# Side-chain changes in a minibinder against a universal stress protein

The target was a universal stress protein from Lentilactobacillus. Its site comprised a strand near the C-terminus, the flanking helices and the N-terminal tail.

Target sequence: MLDFNYSNILVGIDGSKTAAKAVRQAITIAEHNHAKLTIVAIINDREILGVSKAALIGFGNVNQSTIDEVKSRFQRLVHKYELMAKDRGLAVSAFVTSGDPKNKLAHELVDDEHVDAIVVGATGANFVDRMTMGSTAAFVIAQAPCDVFVVHRD

The starting 72-residue minibinder: SNDDVLWYRLSEGRFLAMEIEFDVENNEVFATRIVEKVYDPDRGKLEAVKEPETKRRNLEEINEVVEEYEKQ

Structure prediction before any mutation:
Amino acid sequence: MLDFNYSNILVGIDGSKTAAKAVRQAITIAEHNHAKLTIVAIINDREILGVSKAALIGFGNVNQSTIDEVKSRFQRLVHKYELMAKDRGLAVSAFVTSGDPKNKLAHELVDDEHVDAIVVGATGANFVDRMTMGSTAAFVIAQAPCDVFVVHRD
Amino acid sequence: SNDDVLWYRLSEGRFLAMEIEFDVENNEVFATRIVEKVYDPDRGKLEAVKEPETKRRNLEEINEVVEEYEKQ
Repeated sequence: MLDFNYSNILVGIDGSKTAAKAVRQAITIAEHNHAKLTIVAIINDREILGVSKAALIGFGNVNQSTIDEVKSRFQRLVHKYELMAKDRGLAVSAFVTSGDPKNKLAHELVDDEHVDAIVVGATGANFVDRMTMGSTAAFVIAQAPCDVFVVHRD
Repeated sequence: SNDDVLWYRLSEGRFLAMEIEFDVENNEVFATRIVEKVYDPDRGKLEAVKEPETKRRNLEEINEVVEEYEKQ
């Protein structure tokens, strides 16, 4: 039986326009429920892991200062959204982490933050097959132990 | 359209996708479309079983639909 009575809502973002819509929807759901909102940006470990191997064998030019710049950009982004949510009177936690986005959203953060609803953007781009949902969103729908809201573009 | 989609798990790989509207001012929830979707693990895709009917449903009506699908 659905009652839409959530206490802890998690929204995952990646800096896209769909992520901005996902945050606005998560704020709406949290307002409706008087829920805590957790806003997270997840930096993909697979891209970071290649740095160490490339440096060791002489390929690529990605270094720690590049990684730090990416982290700083996401930290500013989550802070912007944190302020938006606080302006609406919500209890908010916002942070950046690194890892596998699929496992972070569907398993680790759900458990750690006692999440009972997840909000994610669908990765529907104008240049991508519109009959397919992004792989992260599909994984979260299939694997998360709680309700999942997917925010679509127009 | 612009509505957000709630994915409700019926059973493993079987979901109801619902276009949800929150009316925060009146503390009400509505769904306009409800469709059964099935997860294909080989393709990593969620596929509709049939075309959904557009009908605005309140919470009580949403749960009537959910109960019907849970009995299947």

All structures and effects on binding described here were computed, and none was tested by experiment.

## 1. E25K + L59Q

E25K + L59Q left predicted binding about the same, so the starting design remained the running best. Binder position 25 had no steady target contact either way. Q59 kept leucine's contact with target F4 and added hydrogen bonds to the backbone of target L2 and D3, but binder D4 lost its bond to target Q25.

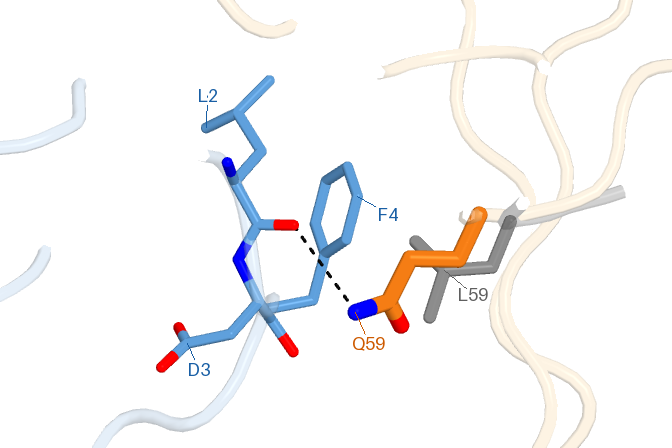
L59Q beside target L2, D3 and F4, with the old side chain gray, the new one orange and target residues blue. Dashes in these pictures mark polar contacts in a single prediction; the discussion ignores those that don't recur across predictions.

## 2. M18N + Y39M

M18N + Y39M was strongly disfavored by the calculation and dropped. Binder M18 had rested against target L2, and binder Y39 against target A142. The candidate could not be placed reliably, so lost nonpolar packing was only a possible explanation.

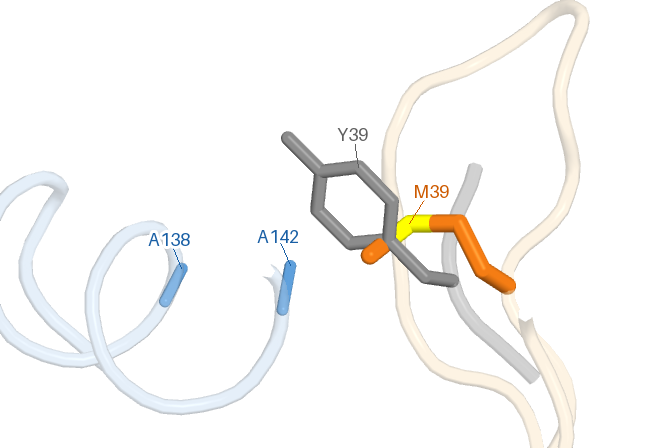
Y39M near target A138 and A142.

## 3. R9E + N63R

Predicted binding was far weaker with R9E + N63R, which was also discarded. Binder R9 had hydrogen-bonded to the backbone of target A142 and A144, and binder N63 to that of target L2. No dependable pose emerged. Glutamate cannot donate arginine's hydrogen bonds, though either change could have been responsible.

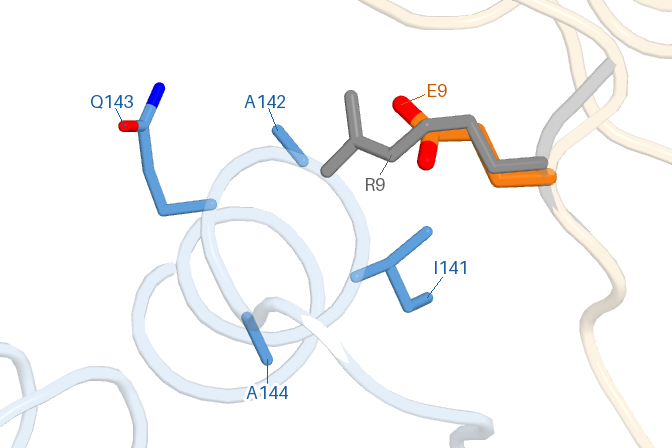
R9E, overlaid on the earlier pose, with target I141, A142, Q143 and A144.

## 4. I20V + L46F

I20V + L46F was predicted to strengthen binding greatly and became the running best. Binder L46 had touched only target I141, whereas F46 also reached M133, A138 and A142, suggesting that the ring covered this nonpolar patch better. Binder V20 kept the contact with target F4 and added F149, so both changes may have contributed.

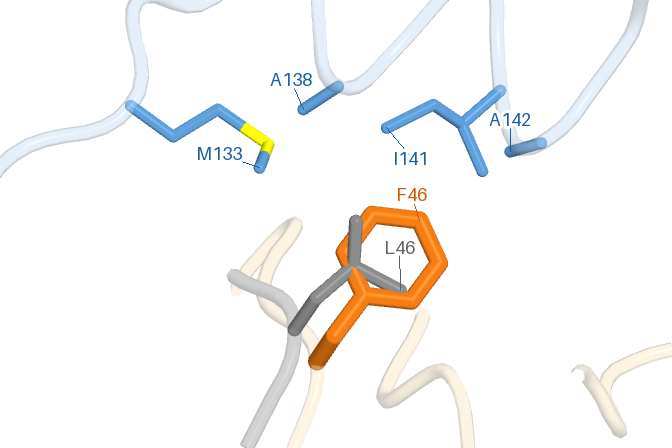
L46F against target M133, A138, I141 and A142.

## 5. N27G + N63L

N27G + N63L gave a better predicted binder, and both changes were carried forward. G27 gave up a hydrogen bond to target H32, and L63 lay against target L2 without asparagine's bond to its backbone. Meanwhile, binder Y8 gained a bond to that backbone and contact with target M1, and binder V24 met target T28. The benefit may therefore have been indirect.

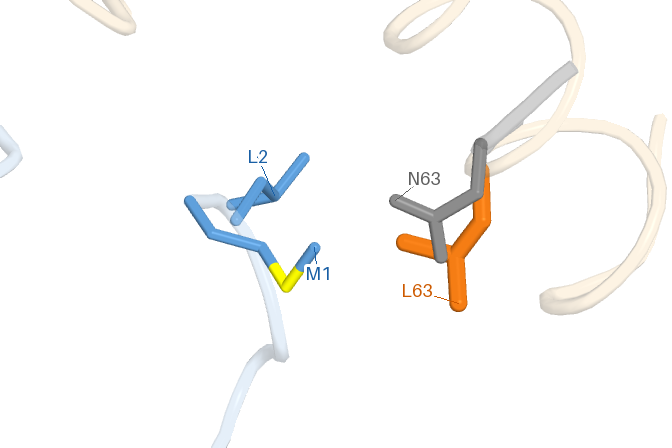
N63L beside target M1 and L2.

## 6. D4N + V20E

D4N + V20E was predicted to diminish binding sharply and was not kept. Binder N4 preserved the hydrogen bond to target Q25. E20, however, only grazed target F149, where valine had nestled against both F4 and F149. The pose shifted, and binder Y8 lost its bonds to the target's tail. A charge among aromatic rings was the likely problem, since burying a carboxylate strips away its water.

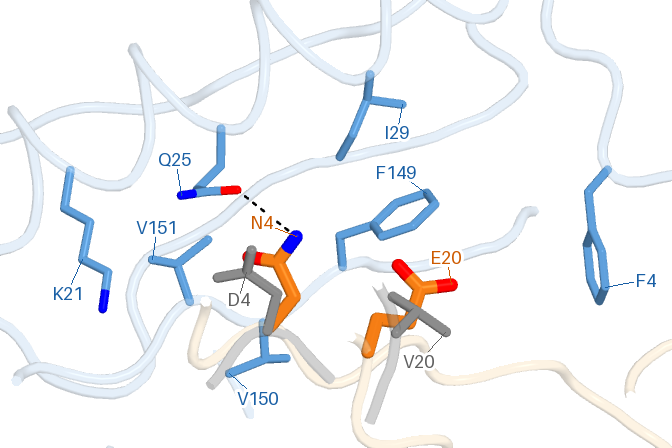
D4N + V20E with target F4, Q25, I29 and F149.

## 7. F22Y + D23V

The calculation heavily disfavored F22Y + D23V, and the running best stood. Binder F22 had sat among target F4, I29, H32 and F149, while binder D23 hardly reached H32. The pocket may have had no room for a hydroxyl, but without a trustworthy pose this remained a guess.

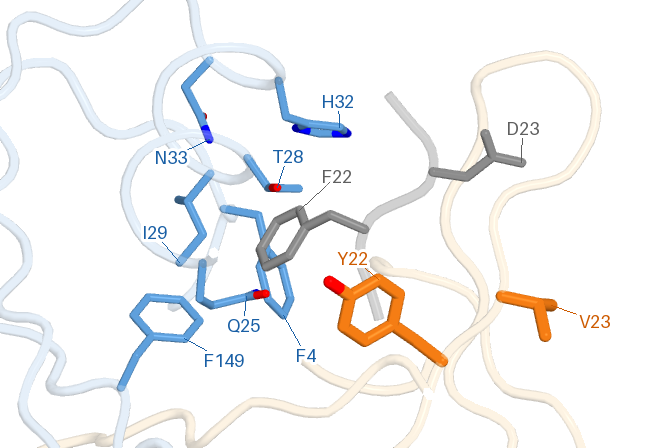
F22Y + D23V, overlaid on the earlier pose, with target F4, I29, H32 and F149.

## 8. D4L + V24L

D4L + V24L was predicted to boost binding and became the running best. Binder L4 gave up the hydrogen bond to target Q25 but extended its packing to I29 and F149, plausibly a better match for those nonpolar side chains. Binder L24 touched target T28, E31 and H32, as valine had, and the backbone of binder G27 gained a hydrogen bond to H32.

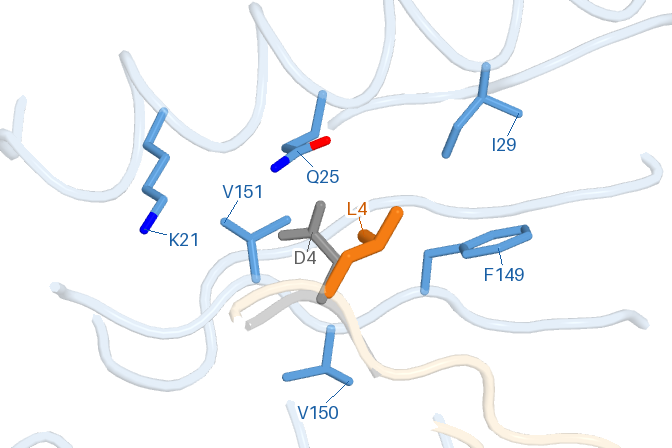
D4L beside target Q25, I29 and F149.

## 9. D3L + G27I

With D3L + G27I, predicted binding hardly moved, and neither change was adopted. Binder position 3 lost a salt bridge to target K21 but also escaped the like charge of target D154, perhaps an even trade. Its backbone bond to target H152 survived. Binder I27 exchanged glycine's hydrogen bond to target H32 for packing.

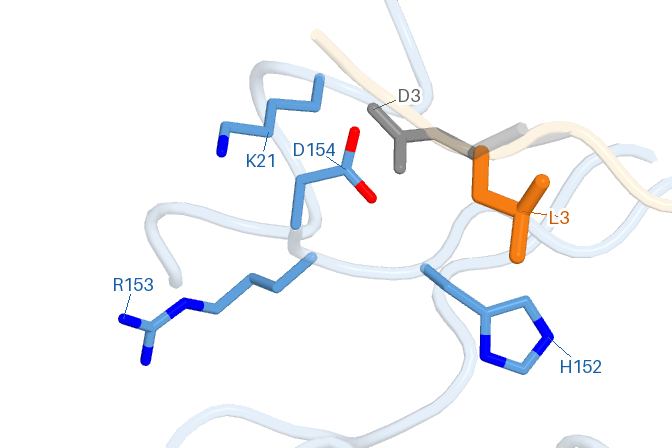
D3L near target K21, H152 and D154.

## 10. L6M + L63A

L6M + L63A made no clear difference to predicted binding and was set aside. Like leucine, binder M6 contacted target L2, F4, D147 and F149. A63 scarcely reached target L2, and binder Y8 lost its hydrogen bonds to the tail, suggesting that neither those bonds nor a large residue at 63 was essential.

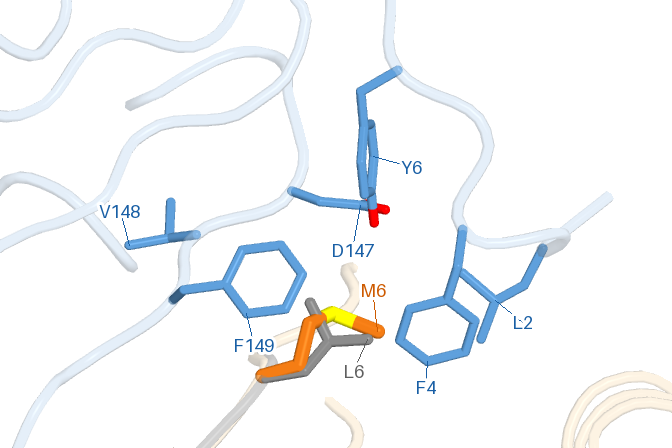
L6M among target L2, F4, D147 and F149.

## 11. L4W + F46Y

L4W + F46Y produced a much poorer predicted binder and was rejected. Binder W4 reached target T28 and V151 but left I29. Y46 merely brushed target A142, whereas phenylalanine had covered A138, I141 and A142. The hydroxyl probably suited that nonpolar patch badly, although tryptophan's bulk could also have disturbed the fit.

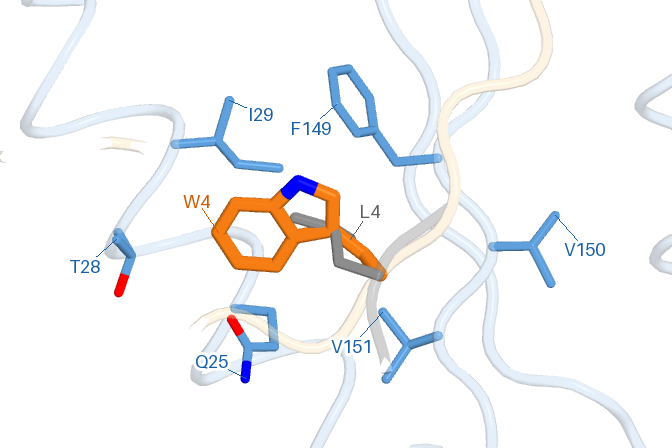
L4W with target Q25, T28, I29, F149 and V151.

## 12. W7L + L63D

W7L + L63D was predicted to weaken binding and was dropped. Binder L7 kept the backbone bond to target V148 and contact with I141, but lost tryptophan's reach to M133 and V150. D63 made only glancing contact with the target's tail, and binder Y8 lost its bonds there. Since similar tail losses had been tolerated with alanine, the missing ring or the new charge seemed the likelier cause.

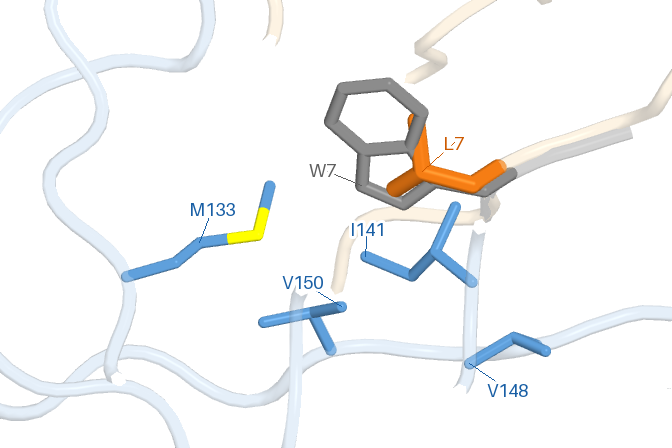
W7L beside target M133, I141, V148 and V150.

## 13. Y8T + F15E

Predicted binding was weaker for Y8T + F15E, so the running best stayed. Binder T8 hydrogen-bonded to target D147 instead of the tail, and binder E15 traded packing against target I141 for a salt bridge with R130. Binder L63 and V66 also lost contact with target L2. The new polar pairs apparently did not repay the lost packing.

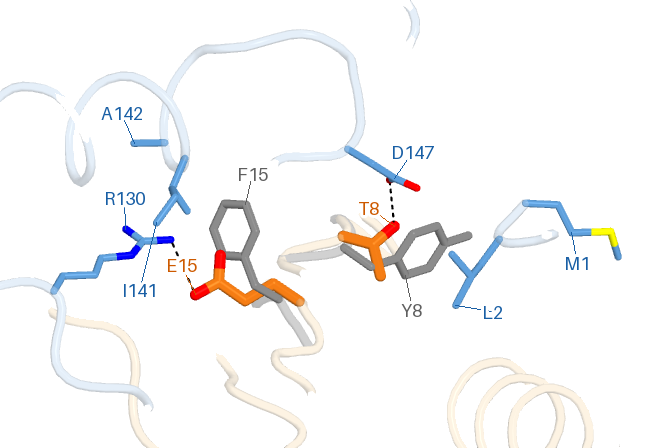
Y8T + F15E with target M1, L2, R130, I141 and D147.

## 14. L4Y + L24I

L4Y + L24I was disfavored by the calculation and not retained. Both residues kept their predecessors' target partners, so their own contacts did not explain the result. Elsewhere, binder V5 lost contact with target H152 and binder V20 with target F149, hinting at a subtly altered fit.

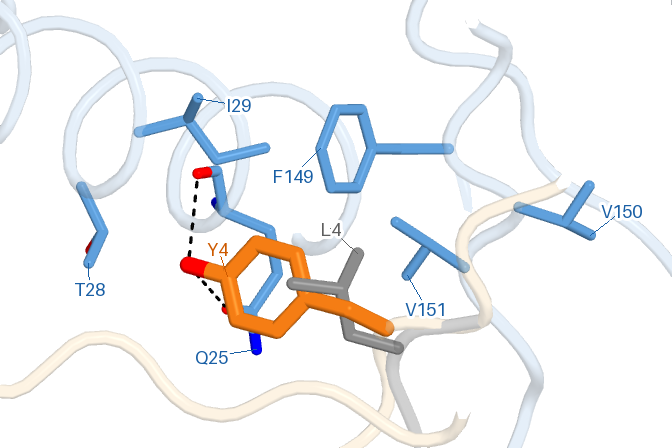
L4Y near target Q25, I29 and F149.

## 15. V20F + F22W

V20F + F22W made a poorer predicted binder and was discarded. Binder F20 still met target F4 and F149, but W22 lost both while gaining target T28. Binder L6 and M18 also parted from target L2. The larger side chains may have crowded each other in a space already filled.

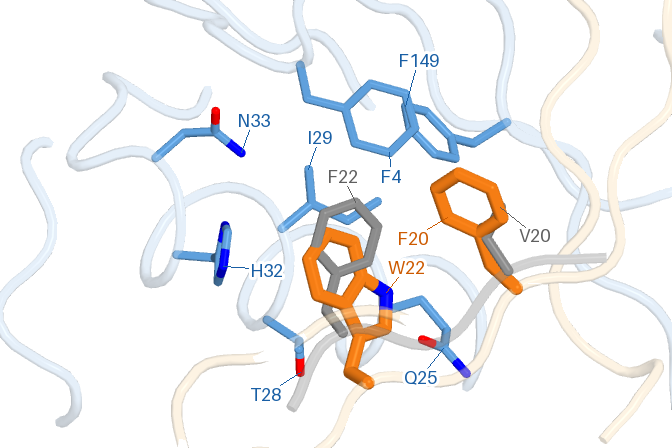
V20F + F22W among target F4, T28, I29, H32 and F149.

## 16. L6M + E28N

L6M + E28N left predicted binding essentially unchanged, and the running best was kept. Methionine again reproduced leucine's contacts, and binder position 28 only skimmed target H32 with either side chain, which probably left little to gain or lose.

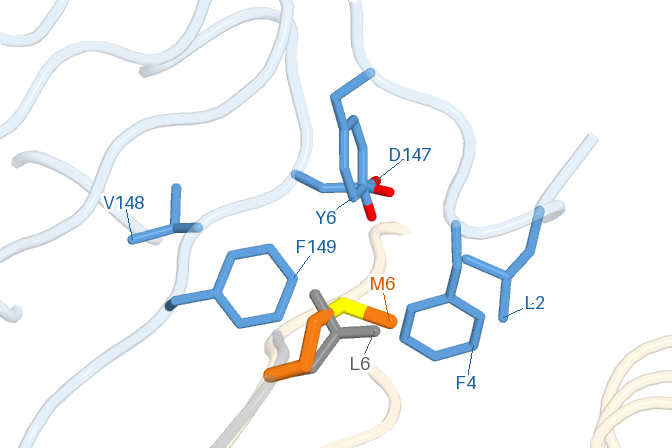
L6M beside target L2, F4, D147 and F149.

## The best design and what the predictions favored

Candidate 8 was the overall best, a far better predicted binder than the start. It carried D4L + I20V + V24L + N27G + L46F + N63L.

Final sequence: SNDLVLWYRLSEGRFLAMEVEFDLENGEVFATRIVEKVYDPDRGKFEAVKEPETKRRNLEEILEVVEEYEKQ

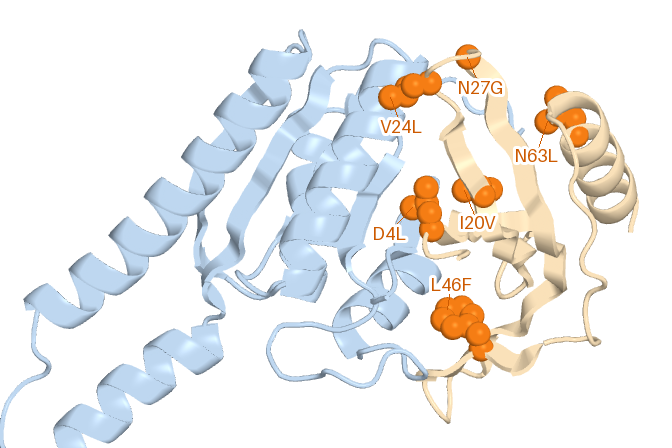
The final complex, with the target pale blue, the binder pale orange and side chains that differ from the start as orange spheres.

The predictions favored a binder strand paired with the target's, through backbone bonds from binder V5 and W7 to target V150 and V148, with fitted nonpolar side chains around it. Because changes came in pairs, preferences at single positions remained inferences.

Around target I141, the favored binder residues were aromatic: W7, F15 and F46, with R9 bonding to the nearby target backbone. Around target F4, I29 and F149, they were L4, V20, F22 and either leucine or methionine at 6. Binder L24 and G27 met target H32, while binder Y8, M18 and L63 held the tail. Binder positions 3, 25, 27, 28 and 59 tolerated substitution, and 63 accepted alanine.

The calculations argued against charge at binder positions 15 and 20, tyrosine in place of F22 or F46, and bulkier rings at 4, 20 and 22. Overall, they favored covering the target's nonpolar patches with side chains just large enough to fit.